Student: A tryptophan sits in a loop of this target, between a helix and a strand. How does the binder meet it? The target is a DUF6088 family protein from Pseudomonadota.

Target: MKNISESCFYFIAGHGKGWAFSPSDLAGRFSRQQADNLLSDLTWQGKIRRVARGMYDYPRYSELLQMTLAPDIAEVAAAYARKFGWRIEVSGESALNLLGVSTQV

Starting minibinder, 87 residues: NYIVIRIEPPDSNLVIVFVIEVPDNDDDEDFPYAIVIFDPENKRVIFFKPLDEDFLRFLEEEYGVDPDVIDFLILIIKLAKEEAREQ

Predicted complex (target, then binder):
Amino acid sequence: MKNISESCFYFIAGHGKGWAFSPSDLAGRFSRQQADNLLSDLTWQGKIRRVARGMYDYPRYSELLQMTLAPDIAEVAAAYARKFGWRIEVSGESALNLLGVSTQV
Amino acid sequence: NYIVIRIEPPDSNLVIVFVIEVPDNDDDEDFPYAIVIFDPENKRVIFFKPLDEDFLRFLEEEYGVDPDVIDFLILIIKLAKEEAREQ
Repeated sequence: MKNISESCFYFIAGHGKGWAFSPSDLAGRFSRQQADNLLSDLTWQGKIRRVARGMYDYPRYSELLQMTLAPDIAEVAAAYARKFGWRIEVSGESALNLLGVSTQV
Repeated sequence: NYIVIRIEPPDSNLVIVFVIEVPDNDDDEDFPYAIVIFDPENKRVIFFKPLDEDFLRFLEEEYGVDPDVIDFLILIIKLAKEEAREQ
């Protein structure tokens, strides 16, 4: 790899299209200051998308719809959970009757 | 159609569950309804209310819901609305 920006992008791309992340997911490879600068730069280049303050994704493109797809809610939830240390579960409407917050004591 | 989000923040035994209604059509409702279950130390508080700014502030101020959780919910509601409009 020729430079730090390419290294950062390849790390992100290696997680696959649709991956959501924050600067904290770059820890261990880059300092926080490097991560902030690199993600700002990659966003400016259009290689990644800022979805909220301190939250990014590697957007998925639909050839069928001819558009960049919206962020994946499950991926964003997972990124928040990693950033803040939450245990988190996200499920669809079919799981409503089997909800994970059963309070049967 | 519902999205169920269960959050366990660190440093506590709190469990917070949001059941967020995802509209099937282009409804002009501003905020989805949610069931919020707040179970501090075996006592359960259940709300069935719109997740509007006043209710989110109430959760933060009166029940000490972490501001980061509030920010997350705001983002998830925004994304759910955008997904519904793109259908």

Tutor: The binder's first strand pairs with target R87, E89 and S91 through backbone hydrogen bonds, while its second helix lies against target I73, V76 and Y80. Both touch the tryptophan, W86. All structures and binding verdicts here come from prediction, not measurement.

Student: With the start as the current lead, what does Y2T/V4H/I7W do in the binder?

Tutor: It is predicted to destabilize the complex. H4 adds hydrogen bonds to the target backbone, but T2 loses target L96 and W7 loses target I88. The lost nonpolar contact may outweigh the new bonds.

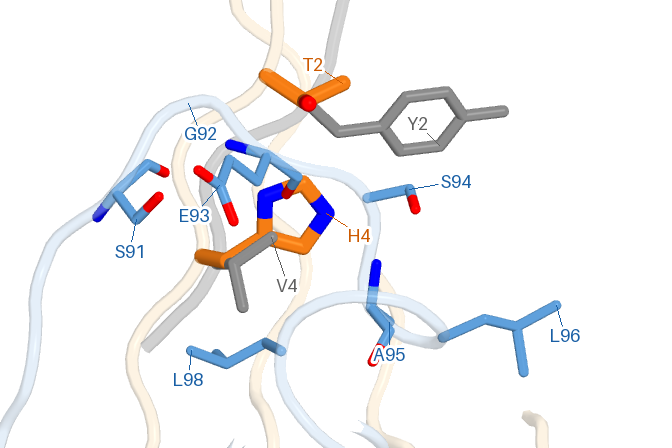
V4H and Y2T near target S91, E93 and L96, with old side chains gray, new ones orange and target residues blue. In every panel, a dashed line is a polar contact in that particular model; the discussion ignores those that don't recur across predictions.

Student: And E8L/L79K/E83D?

Tutor: Strong destabilization is predicted, with no reliable placement of the binder. L79 lay against target P71, I73 and V76, so a charge there is a plausible cause, though the replacements are not separated.

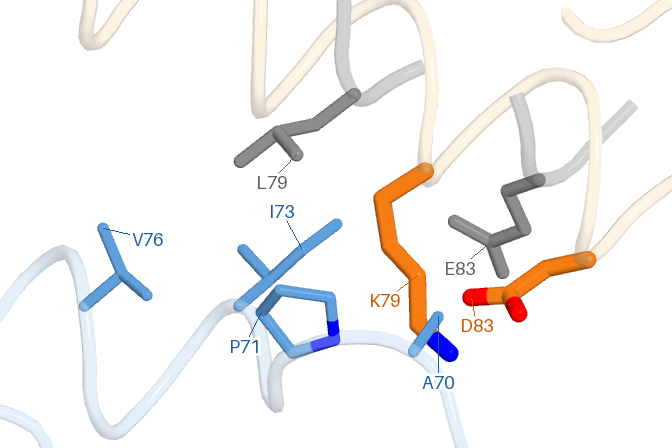
L79K and E83D with target P71, I73 and V76.

Student: What about D71E/E83Q/E86Q?

Tutor: This design is predicted to stabilize the complex and becomes the current lead. The longer E71 reaches target R53 for a salt bridge. Q86 trades target M67 for L69 and A70, hydrogen bonding to the A70 backbone, while position 83 still only grazes the target. Either new polar contact could help.

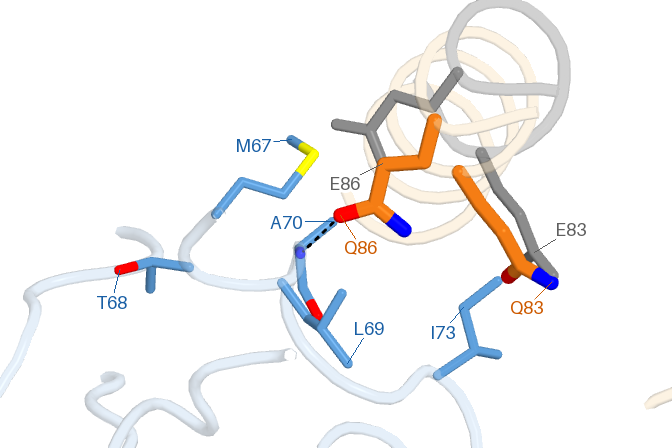
E86Q and E83Q with target M67, L69, A70 and I73.

Student: How does V4L/F72L/Q86L compare?

Tutor: The complex is predicted to be less stable. L4 gains target A95, L96 and L99, but L72 loses target I88, and L86 has no side-chain amide to bond with target A70.

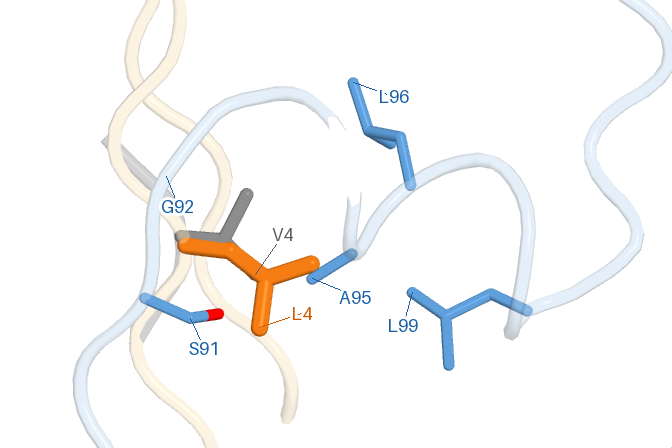
V4L with target A95, L96 and L99.

Student: What follows from R6K/P9L/V19A?

Tutor: Predicted stability is about unchanged, so the current lead stays. K6 keeps the backbone bond to target E89, and position 19 stays off the interface. L9 gains contact with target W86, perhaps offsetting its loss by binder P10.

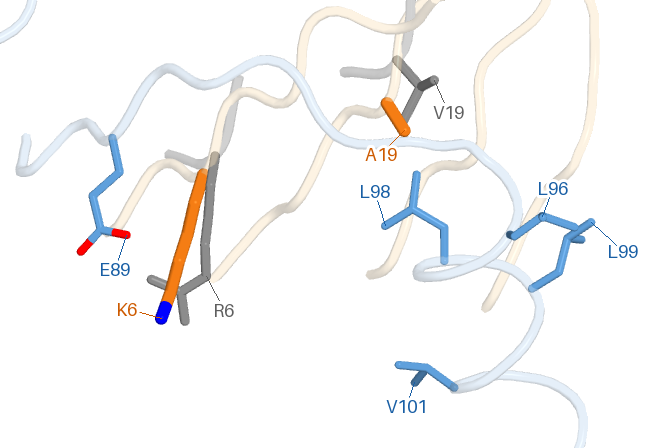
R6K and V19A with target E89 and L96.

Student: And D68L/L75F?

Tutor: That pair is predicted to destabilize the complex. L68 still meets target F84, and F75 adds target V51 and V76 to A52 and Y80. The contacts do not explain the setback.

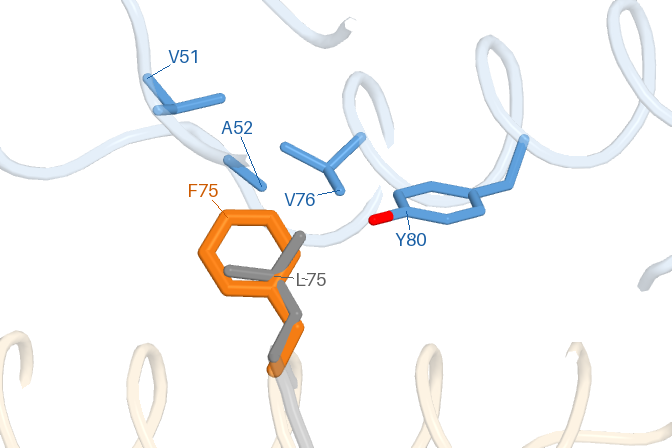
L75F with target V51, A52, V76 and Y80.

Student: What does E8W/F72M/E82Q do?

Tutor: Destabilization is predicted. M72 keeps target Y80 and gains F84, but loses A77, W86 and I88, and the binder shifts. W8 adds target E89, while Q82 remains marginal. Flexible methionine may fill the hydrophobic patch less well than a ring.

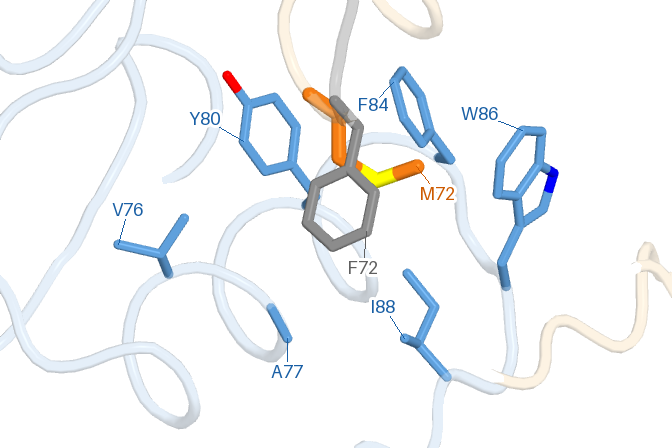
F72M with target A77, Y80, F84, W86 and I88.

Student: How about P10K/I46A/D68E?

Tutor: It is predicted to stabilize the complex and takes over as the current lead. The contacts leave the reason unclear: K10 keeps target G85 but loses W86, E68 still meets target F84, and position 46 has no lasting contact.

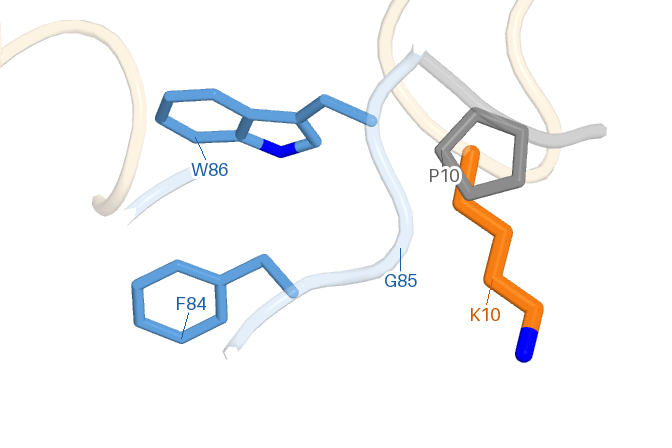
P10K with target F84, G85 and W86.

Student: And R6E/L75G/E82T?

Tutor: These replacements are predicted to destabilize the complex greatly. E6 puts a negative charge beside target E89, G75 gives up most of leucine's contact with target V51, A52 and Y80, and T82 is out of contact. Repulsion and a cavity could both contribute, and glycine tends to weaken helices.

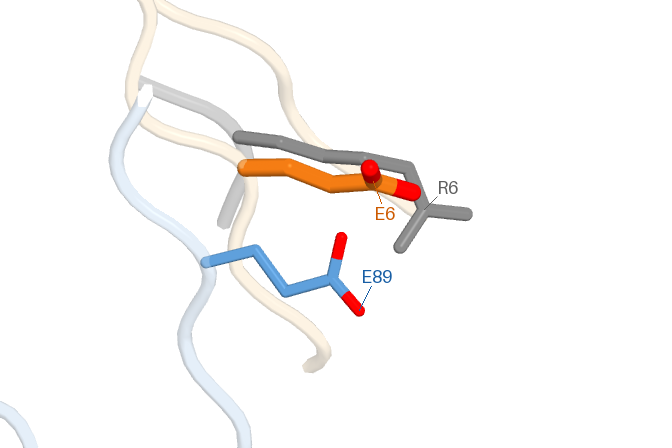
R6E with target E89.

Student: What happens with V4D/L79V/Q86L?

Tutor: A much less stable complex is predicted. D4 bonds to the backbone of target S94 and A95, but partly burying its charge may be costly. The shorter V79 loses target V51 and V76, and L86 forfeits the bond to target A70.

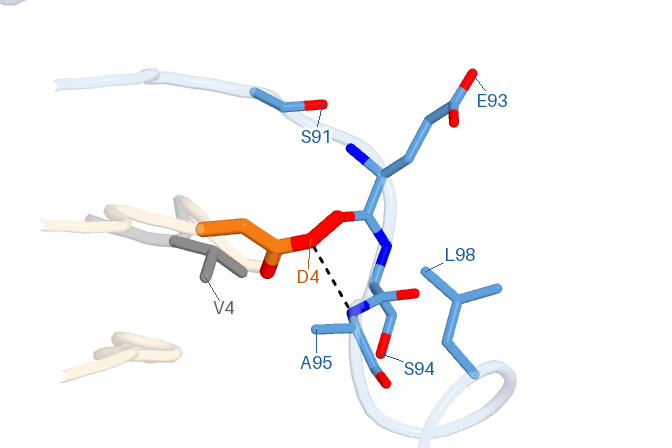
V4D with target S91, S94 and A95.

Student: And I5V/K10R/Q83P?

Tutor: This design is predicted to destabilize the complex. V5 and R10 keep their predecessors' partners, whereas P83 loses target I73. Proline may distort the helix, which would fit binder Q86 losing target L69.

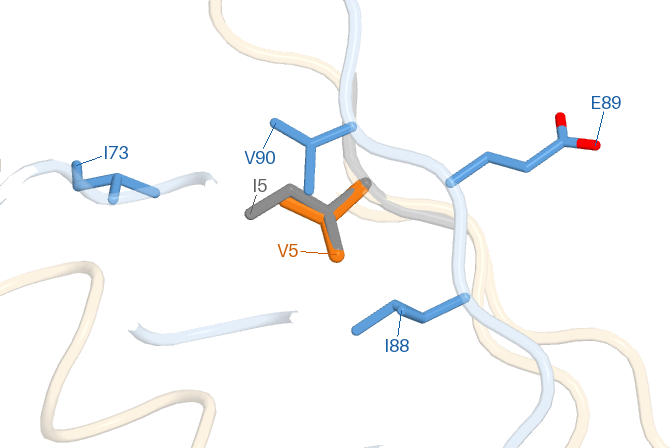
I5V with target I88 and V90.

Student: What about R6H/V19F/E82Q?

Tutor: Predicted stability holds level, and the current lead remains. H6 preserves the backbone bond to target E89, which needs no particular side chain. Binder positions 19 and 82 still make little or no contact.

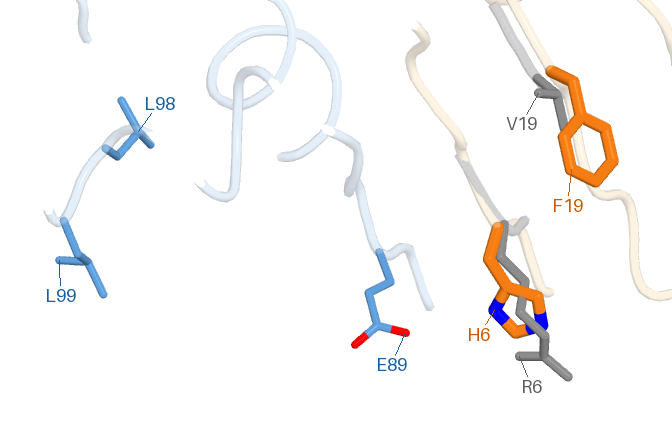
R6H and V19F with target E89, L98 and L99.

Student: How does P9R/I76Q fare?

Tutor: It is predicted to destabilize the complex severely, leaving no trustworthy pose. Binder I76 rested on target I73, and P9 brushed target W86. Polar groups may suit these surfaces poorly, but neither replacement can be singled out.

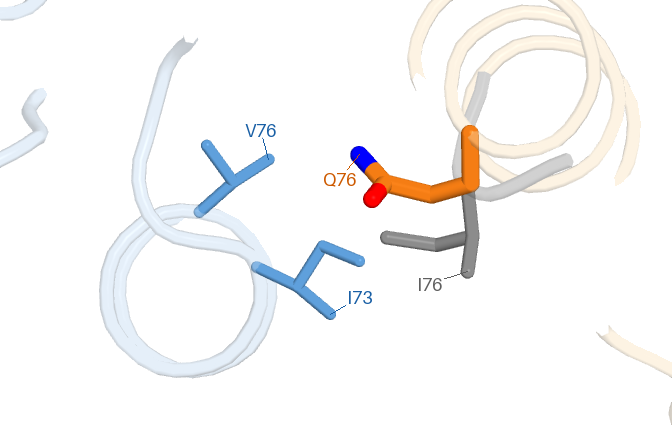
I76Q laid onto the earlier design's pose, with target I73 and V76.

Student: And P9V/V36I/E68A?

Tutor: The predicted effect is neutral, so nothing is kept. V9 sits closer against target W86, position 36 stays off the interface, and A68 still reaches target F84, suggesting that contact needs no acid.

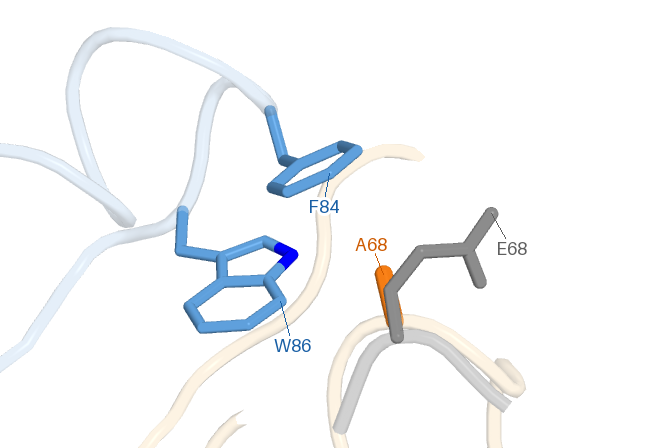
E68A with target F84 and W86.

Student: What does E8V/V19K/E82R do?

Tutor: It is predicted neither to stabilize nor to destabilize the complex, and is set aside. V8 loses a salt bridge to target R87 but keeps the backbone bond, so the bridge seems dispensable. R82 gains target A70 while nearing the like charge of target R49, and K19 makes no lasting contact.

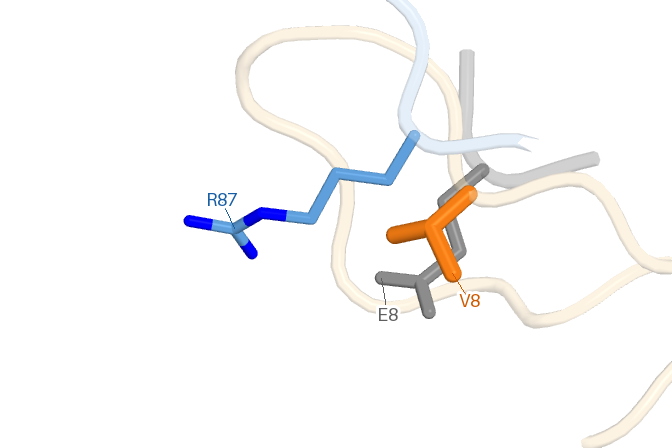
E8V with target R87.

Student: And Y2Q/F72L?

Tutor: Predicted stability matches the current lead, which stays. Q2 trades target E93 and L96 for S94. L72 loses target I88 but holds A77, Y80 and W86. Leucine seems tolerable here, so it may not be what hurt V4L/F72L/Q86L.

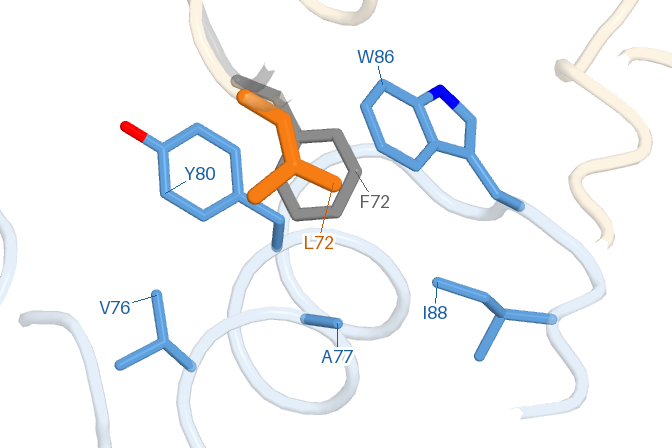
F72L with target A77, Y80, W86 and I88.

Student: What about E8D/E68T/Q86R?

Tutor: Together they are predicted to destabilize the complex. D8 loses the salt bridge to target R87, T68 keeps target F84, and R86 moves its hydrogen bond from target A70 to T68. Since the design with V8 tolerates losing that bridge, Q86R is a reasonable suspect.

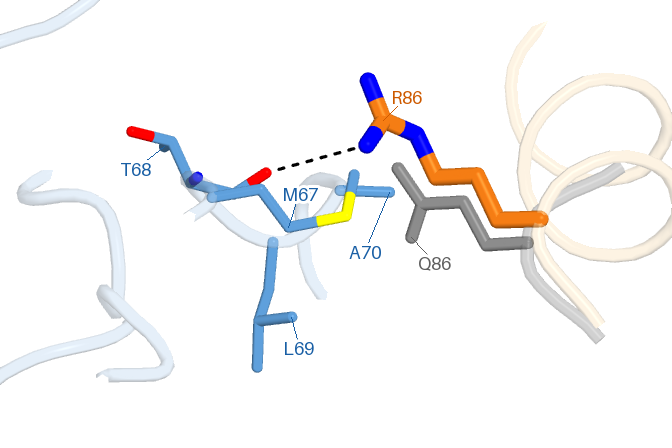
Q86R with target T68, L69 and A70.

Student: And P50S/E68D?

Tutor: Stabilization is predicted, making this the current lead. Position 50 has no lasting target contact before or after, and the restored D68 meets target F84 as E68 did. The contacts offer no explanation.

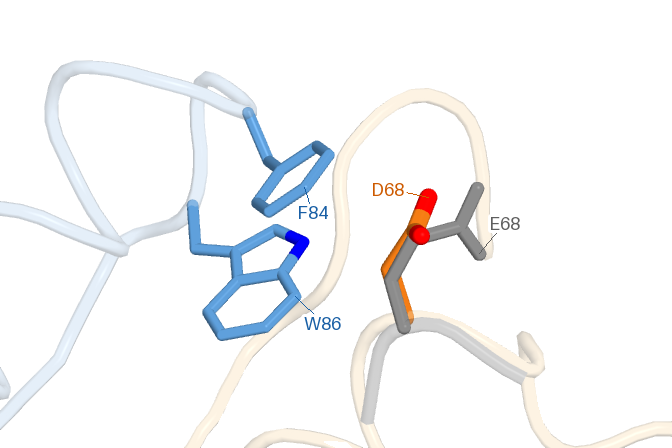
E68D with target F84 and W86.

Student: How does V4I/V22L/L79I compare?

Tutor: No real change in stability is predicted, so it is not adopted. I4 keeps the backbone bond to target S91, I79 retains target P71, I73 and V76, and position 22 stays off the interface. Similar nonpolar side chains appear to do the same job.

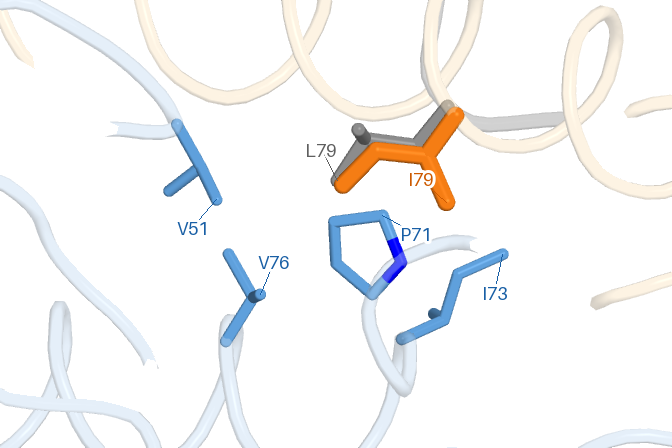
L79I with target P71, I73 and V76.

Student: Which design is best overall?

Tutor: The one carrying P10K/I46A/P50S/D71E/E83Q/E86Q. Its interface is confidently modelled, and its complex is predicted to be far more stable than the starting one.

Final design: NYIVIRIEPKDSNLVIVFVIEVPDNDDDEDFPYAIVIFDPENKRVAFFKSLDEDFLRFLEEEYGVDPDVIEFLILIIKLAKEQARQQ

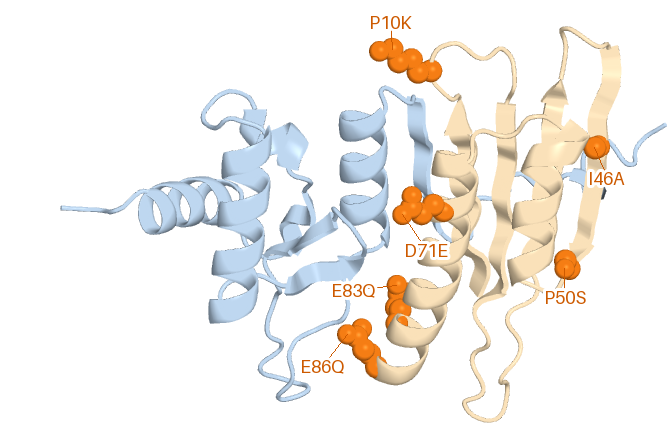
The final complex, with the target pale blue, the binder pale orange and side chains that differ from the start as orange spheres.

Student: So what does this target want from a binder?

Tutor: The predictions favor a strand whose positions 4, 6 and 8 pair with the backbone of target S91, E89 and R87. Valine or isoleucine suits position 4, while 6 and 8 accept some variety. Between them, binder I5 and I7 cover target W86, I88 and V90.

On the helix, they favor phenylalanine, or possibly leucine, at 72 against target Y80 and W86. Leucine suits 75, isoleucine 76, and either one 79, facing the nonpolar surface around target A52, I73 and V76. Glutamine at 86 reaches the target A70 backbone, and every design replacing it is predicted to be less stable. The binder's E71 salt bridge is less certain, as it is not among the final contacts.

Because the replacements come in groups, the warnings are inferences. The predictions disfavor polar or smaller side chains at binder 75, 76 and 79, acids at 4 and 6, and proline within the helix.